The target is an ImmA/IrrE family metallo-endopeptidase from a Peptococcaceae bacterium.

Target sequence: MIQLHWAINRAFEVLEKYDLWDTYVGLRQLRMICDNQDVYYTTFPFRGRIRERYVRTSDDIKVLTVDRRALGDTAMHKHLIAHGLGHHFLHQGNHCHLHTLYLDKQEIEAEQFAAVLLVPPGVLRSEDSWTPKKIALRCRVPTNVAARRFRIMERVGM

Starting nanobody, numbered sequentially along the chain: QVQLVESGGGLVQAGGSLRLSCAASGRTSRILTIGWFRQAPGKEREFVAAINWYNGKTYYADSVKGRFTISRDNAKNTVYLQMNSLKPEDTAVYYCAALGPYNQDLPPENFSYWGQGTQVTVSS

A model of the two together, with the target as the first chain:
Amino acid sequence: MIQLHWAINRAFEVLEKYDLWDTYVGLRQLRMICDNQDVYYTTFPFRGRIRERYVRTSDDIKVLTVDRRALGDTAMHKHLIAHGLGHHFLHQGNHCHLHTLYLDKQEIEAEQFAAVLLVPPGVLRSEDSWTPKKIALRCRVPTNVAARRFRIMERVGM
Amino acid sequence: QVQLVESGGGLVQAGGSLRLSCAASGRTSRILTIGWFRQAPGKEREFVAAINWYNGKTYYADSVKGRFTISRDNAKNTVYLQMNSLKPEDTAVYYCAALGPYNQDLPPENFSYWGQGTQVTVSS
Repeated sequence: MIQLHWAINRAFEVLEKYDLWDTYVGLRQLRMICDNQDVYYTTFPFRGRIRERYVRTSDDIKVLTVDRRALGDTAMHKHLIAHGLGHHFLHQGNHCHLHTLYLDKQEIEAEQFAAVLLVPPGVLRSEDSWTPKKIALRCRVPTNVAARRFRIMERVGM
Repeated sequence: QVQLVESGGGLVQAGGSLRLSCAASGRTSRILTIGWFRQAPGKEREFVAAINWYNGKTYYADSVKGRFTISRDNAKNTVYLQMNSLKPEDTAVYYCAALGPYNQDLPPENFSYWGQGTQVTVSS
């Protein structure tokens, strides 16, 4: 309820701040946001189920680490950066692994943020029929991100 | 920053049909909903119908349900109001209006952009 609107509204604010409301959001745009926010982007060959990590240290150093396995898949790569930016914009403190119950809520919020950031309202406004598949192809995002964005459009109205 | 231009008004006999168009231009990607309002002489402006440009959800006043149909063509930035089974009570100036992205309520004071209006006259 309030949580859904909060993460989605924050993504709208970011899209407005960076003038991305009507544009394709690619790796270049995501890296520009990282640079402007002083979030250091790096990669690491994670093992197991870790795909990304966002860390904000006590001295305000912000690092977003993306799994190297994703670099060959632009849709996945964009998703991981946008998800990490979700934690940056929505969640104070470190998001290092392992508080599953509380981080499950924050992971949902980061996913909502990412879906909106990667599929801006102006892109959806450009046509009058969308499906998750069409969104995924048009915006080059993973199918699960496109499906979430579609549900947001249906439920929230944009 | 958004302009709305209505067309399609005119004189029609009761039981007849008219189709109104509302063409939007400018920064239209910031529009959530396009709606139609009408105002008869000596009366307050009243809601007729609206459509959400993103998901296509439609809204109708009770007085027009089943007779009027609102639709959109996003490629043309245009919203249509098909008015069938017209009654003399439908006589009014019809206004197209646009609602911005952060307001979901449909009273006239929430709409930020308005057209100049088009006259619809239904004779008995």

All structures and outcomes here were computed, so they are predictions about binding and not laboratory measurements.

The first candidate changed the nanobody's proline 101 to phenylalanine, and it ranked lower than the starting design. This CDR3 proline had rested against the target's Trp21 and Met158, but the variant could not be placed reliably on the target. The compact ring may fit better, or it may help hold the loop in shape.

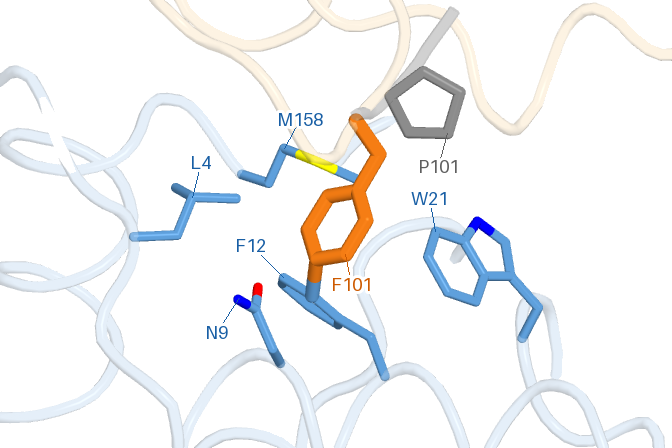
Proline 101 to phenylalanine near the target's Phe12, Trp21 and Met158, with the old side chain gray, the new one orange and target residues blue. These views use one predicted model apiece and draw its polar contacts as dashes; the discussion ignores those that don't recur across predictions.

Changing asparagine 55 to glutamate in CDR2 also ranked lower. The asparagine had hydrogen-bonded to the backbone of the target's Met153 and Glu154, and its replacement left the binding position uncertain. Glutamate cannot donate a hydrogen bond as an amide does, and it would probably bring negative charge close to Glu154.

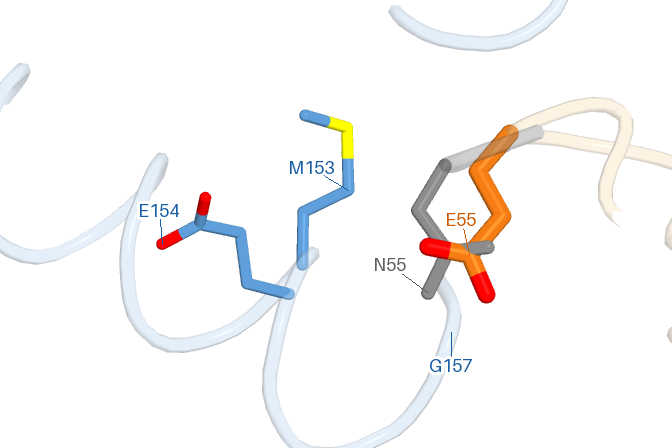
Asparagine 55 to glutamate, beside the target's Met153, Glu154 and Gly157.

With leucine 32 to serine in CDR1, the design ranked much higher and became the current lead. Leucine had touched the target's Gly157 and Met158, while serine touched only Met158. Elsewhere, the nanobody's Tyr54 gained a hydrogen bond to the backbone of target Pro121, and its Ser29 settled against target Arg125. The framework lost two hydrogen bonds, but its Asp73 no longer sat near the like charge of target Asp128. The smaller side chain may have let the whole nanobody seat more comfortably.

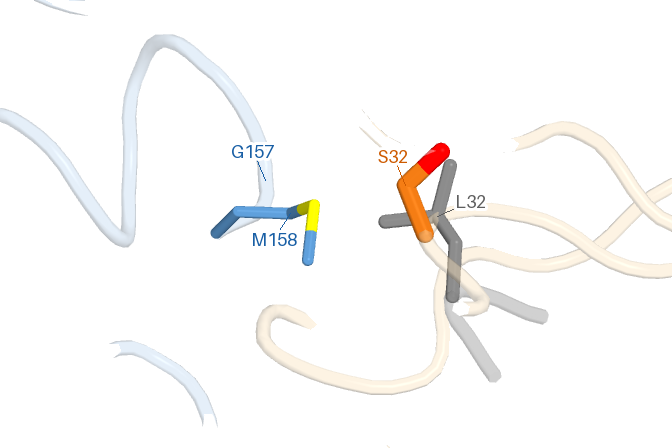
Leucine 32 to serine, with the target's Gly157 and Met158.

The next candidate combined serine 29 to aspartate, arginine 30 to serine and serine 32 to alanine, and ranked far below the current lead. No dependable complex emerged. The nanobody's Ser29 had hydrogen-bonded to target Trp21 and Asp22, while Arg30 had leaned on Trp21 and Ser32 on Met158. An aspartate facing Asp22 could be repelled, though the three CDR1 substitutions cannot be judged separately.

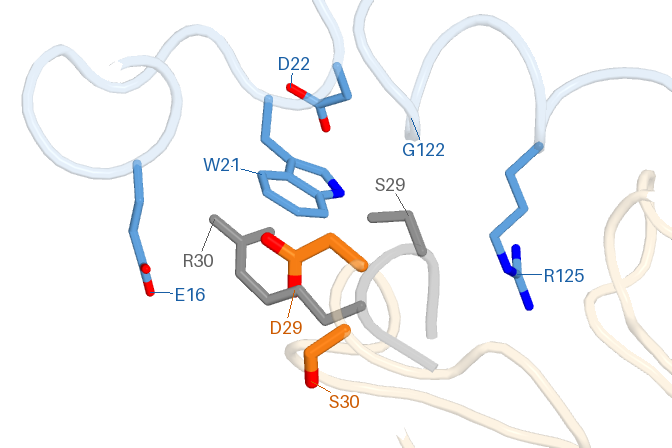
Serine 29 to aspartate and arginine 30 to serine, near the target's Glu16, Trp21, Asp22 and Arg125.

Serine 29 to threonine, asparagine 52 to tyrosine and tyrosine 102 to tryptophan together ranked much lower. Threonine preserved the serine's hydrogen bonds. In CDR2, however, tyrosine made no lasting contact where asparagine had bonded to the backbone of target Gly157. In CDR3, tryptophan kept the target's Asn9 and Phe12 but lost Glu13 and the hydrogen bond to Glu16. The nanobody's Tyr54 also let go of target Pro121 and Leu124, so several losses may have added up.

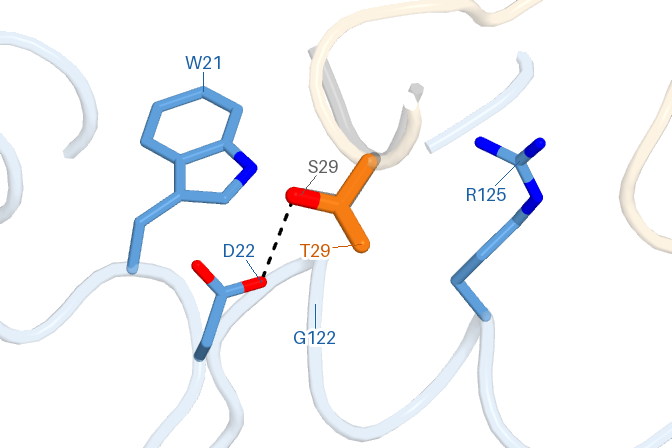
Serine 29 to threonine, among the target's Trp21, Asp22, Gly122 and Arg125.

A candidate carrying arginine 27 to aspartate, serine 29 to phenylalanine and glutamine 104 to leucine ranked far lower too, and its placement was unresolved. The nanobody's Arg27 and Gln104 had only grazed the target's Asp19 and Val156, respectively. Ser29 had been much more involved, which makes a bulky ring without a hydroxyl there a plausible but unproven cause.

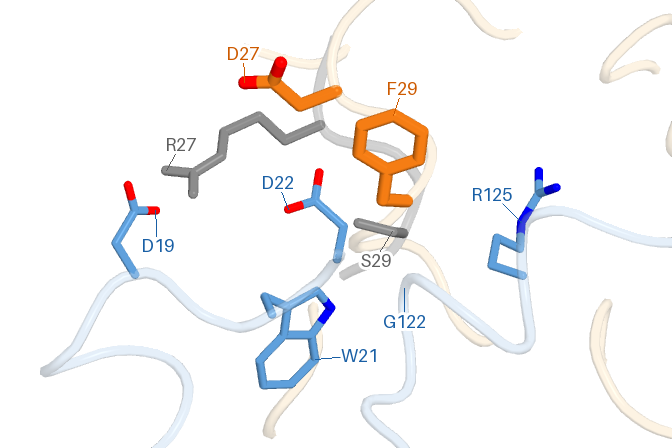
Serine 29 to phenylalanine and arginine 27 to aspartate, near the target's Asp19, Trp21, Asp22 and Arg125.

On its own, arginine 30 to glutamate ranked much lower. Arginine had lain against the target's Trp21, whereas glutamate found no stable partner. The nanobody's Tyr54 lost its bond to target Pro121, and framework Asp73 moved back near target Asp128. With the target's Glu16 and Asp22 nearby, charge repulsion is a reasonable explanation.

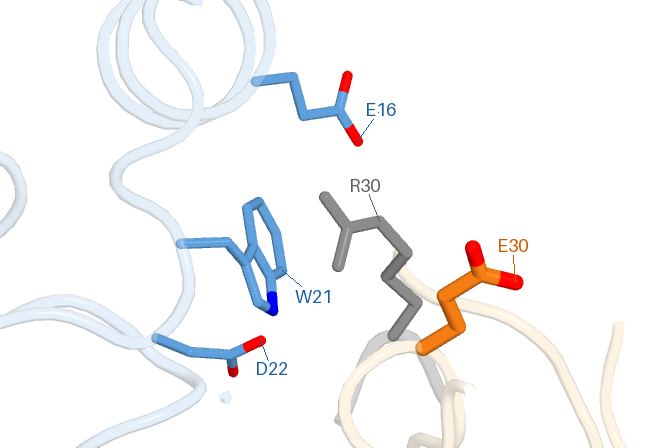
Arginine 30 to glutamate, with the target's Glu16, Trp21 and Asp22.

Pairing arginine 30 to tyrosine with aspartate 105 to glutamate ranked higher, and both substitutions entered the current lead. Tyrosine kept the contact with target Trp21 while also touching and hydrogen-bonding to Glu16. A ring with a hydroxyl seems well suited to this mix of aromatic and acidic neighbors. Position 105 in CDR3 had no persistent target contact before or after, so tyrosine is the likelier contributor, although it was not tested alone.

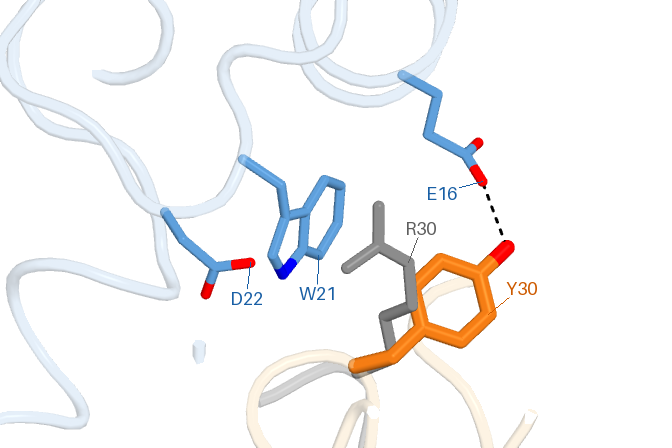
Arginine 30 to tyrosine, with the target's Glu16, Trp21 and Asp22.

Isoleucine 34 to threonine, lysine 57 to isoleucine and proline 107 to leucine ranked higher as a set, and all three were carried forward. None of the old side chains had held onto the target, and of the new ones only Ile57 in CDR2 brushed it, at Glu154. A few contacts elsewhere disappeared, including those between framework Asn74 and target Arg125. The contacts do not explain this gain.

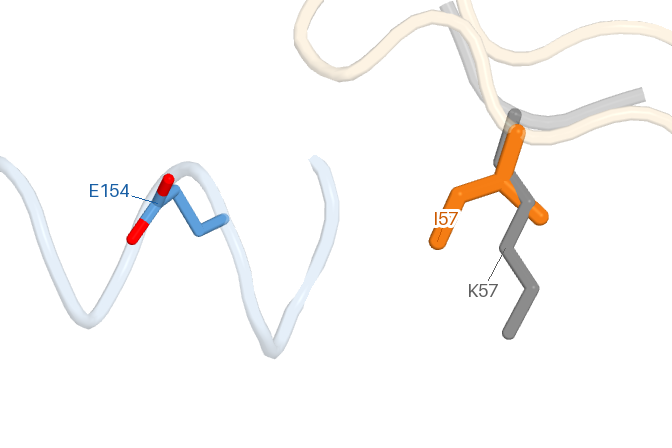
Lysine 57 to isoleucine, beside the target's Glu154.

The combination of arginine 27 to isoleucine and tyrosine 102 to glycine ranked lower. Position 27 stayed at the fringe of the interface. The nanobody's Tyr102, by contrast, had stretched along a target helix, touching Asn9, Phe12, Glu13 and Glu16 and hydrogen-bonding to the last two. Glycine only skimmed Asn9 and Phe12, so the missing ring and hydroxyl probably account for the drop.

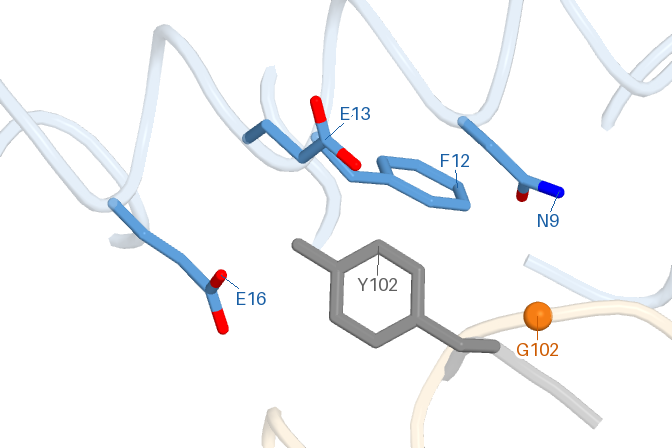
Tyrosine 102 to glycine, opposite the target's Asn9, Phe12, Glu13 and Glu16.

When serine 29 to leucine was joined by tyrosine 54 to asparagine, the candidate ranked far lower. Leucine kept the backbone hydrogen bond to target Trp21 but could not keep the one to Asp22. The CDR2 tyrosine had covered the target's Pro121, Leu124, Arg125, Met153, Gly157 and Met158, and asparagine reached only Gly157. The nanobody's Tyr30 also lost its bond to target Glu16. Uncovering that largely nonpolar patch was probably costly, though either substitution could have contributed.

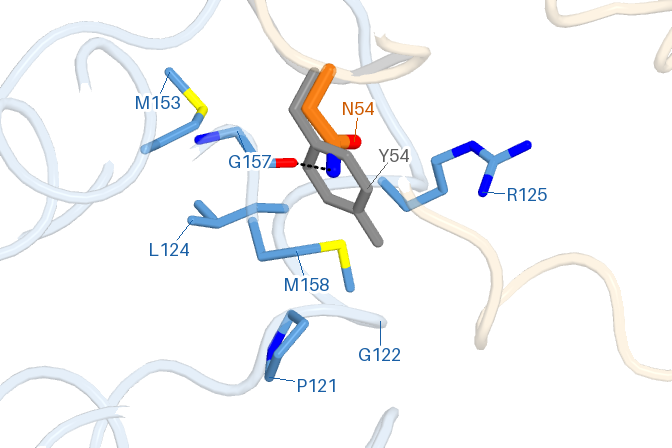
Tyrosine 54 to asparagine, among the target's Pro121, Leu124, Arg125, Met153, Gly157 and Met158.

Another candidate made tyrosine 30 to asparagine, serine 32 to leucine and asparagine 103 to leucine substitutions, and ranked much lower, with no trustworthy binding position. It removed the ring that had met the target's Glu16 and Trp21, and it reversed the earlier favorable substitution beside target Met158. Either could have hurt. The nanobody's Asn103 had made no regular contact, so its part is unclear.

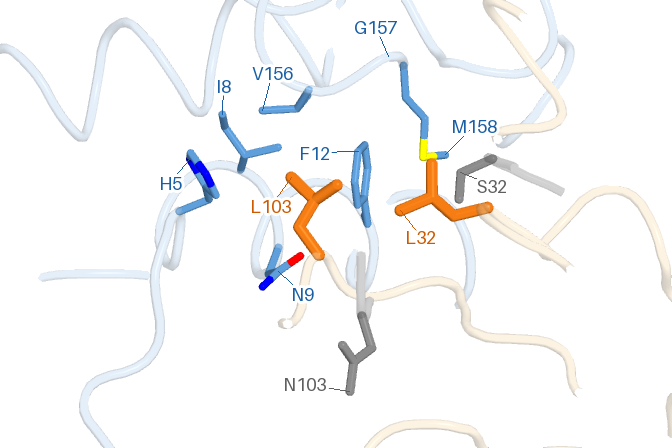
Asparagine 103 to leucine and serine 32 to leucine, near the target's His5, Phe12, Val156 and Met158.

Asparagine 52 to glutamine together with glutamine 104 to serine ranked far below the current lead. The nanobody's Asn52 had hydrogen-bonded to the backbone of target Gly157, but glutamine made only glancing contact with Val156 and Gly157. Position 104 was marginal in both forms. Glutamine offers the same amide one carbon further out, which suggests that this bond depends on exact reach.

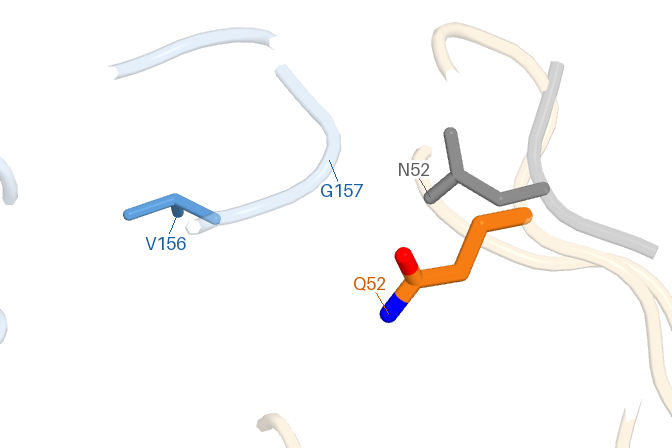
Asparagine 52 to glutamine, beside the target's Val156 and Gly157.

Tyrosine 30 to histidine ranked about level with the current lead, which therefore kept its tyrosine. Histidine still lay against the target's Trp21 and hydrogen-bonded to Glu16, though it no longer nestled against that glutamate. A smaller ring able to donate a hydrogen bond apparently does much the same job.

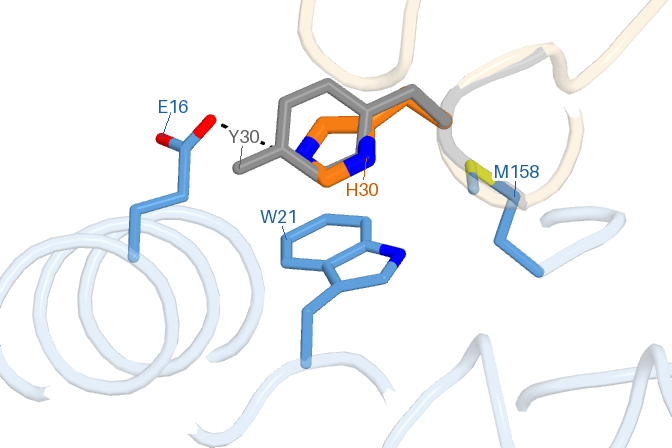
Tyrosine 30 to histidine, with the target's Glu16, Trp21 and Met158.

Combining tyrosine 30 to tryptophan with tyrosine 54 to alanine ranked lower. Tryptophan touched the target's Glu16 and Trp21 but lacked the hydrogen bond to Glu16. Alanine retained only target Gly157 from the broad patch that tyrosine had covered, and the bond to Pro121 vanished. Both positions gave something up, so the decline cannot be assigned to one.

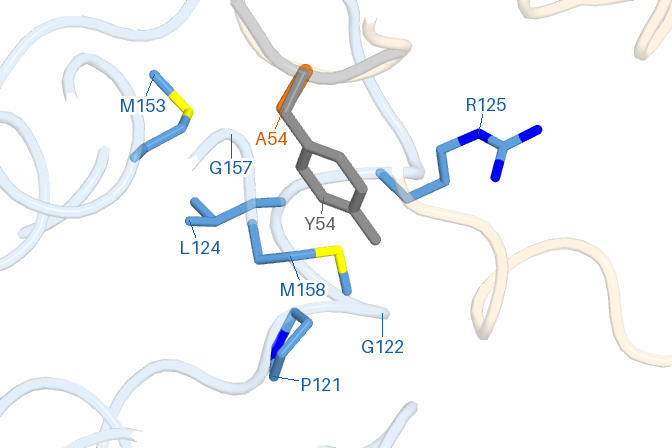
Tyrosine 54 to alanine, among the target's Pro121, Leu124, Arg125, Met153, Gly157 and Met158.

The single substitution serine 32 to valine ranked much lower. Valine touched the target's Met158 just as serine had, but the surroundings shifted. The nanobody's Ser29 came away from target Arg125, which bonded instead to the CDR1 backbone at Thr28 and Ile31, and its Tyr102 lost target Asn9. Taken with the leucine result, this suggests that a larger, nonpolar side chain here disturbs how the loops sit.

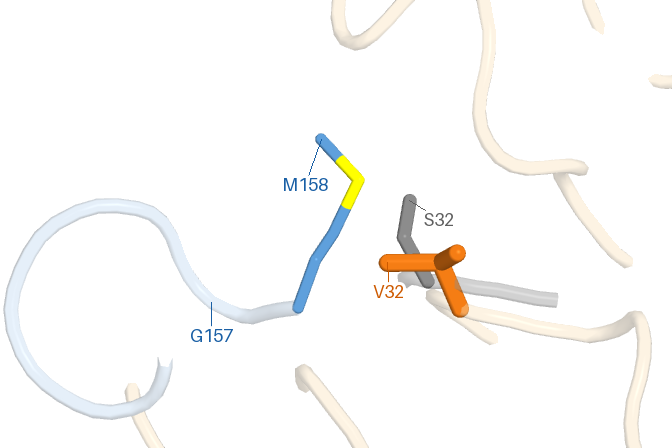
Serine 32 to valine, with the target's Gly157 and Met158.

The best design overall carried six substitutions: arginine 30 to tyrosine, leucine 32 to serine, isoleucine 34 to threonine, lysine 57 to isoleucine, aspartate 105 to glutamate and proline 107 to leucine. It ranked far higher than the starting nanobody, and its interface was predicted with confidence.

Final sequence: QVQLVESGGGLVQAGGSLRLSCAASGRTSYISTTGWFRQAPGKEREFVAAINWYNGITYYADSVKGRFTISRDNAKNTVYLQMNSLKPEDTAVYYCAALGPYNQELLPENFSYWGQGTQVTVSS

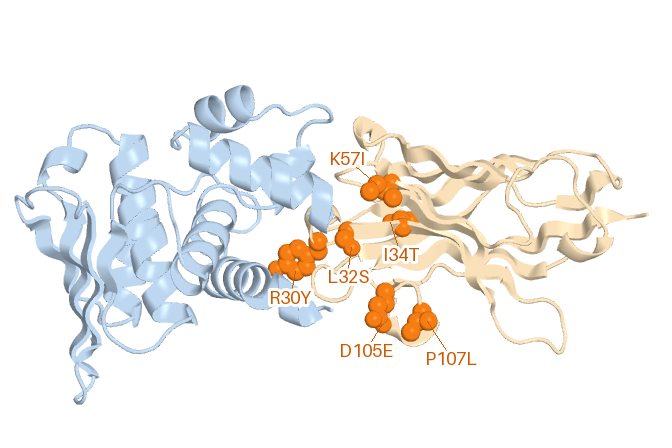
The final complex, with the target pale blue, the nanobody pale orange and side chains that differ from the start shown as orange spheres.

Against this target, the predictions favor aromatic side chains that can also hydrogen-bond at three nanobody positions. Tyrosine or histidine at 30 meets the target's Trp21 and Glu16, tyrosine at 54 covers the patch from Pro121 to Met158, and tyrosine at 102 follows the helix bearing Phe12 and Glu16. The evidence for 54 and 102 comes from combined substitutions.

Around those rings, the predictions favor short side chains on the nanobody. The clearest case is serine at 32, beside target Met158. Serine at 29 bonds to target Asp22, asparagines at 52 and 55 reach the target backbone at Gly157 and Glu154, and proline at 101 fits among target Phe12, Trp21 and Met158. The nanobody's Trp53 and framework Asn77 add contacts with target Arg125, though neither was varied.

The predictions argue against glutamate at nanobody positions 30 and 55, which face acidic target residues, and against leucine or valine at 32 and phenylalanine at 101. More tentatively, they also disfavor lengthening the side chain at 52 or trimming away the rings at 54 and 102.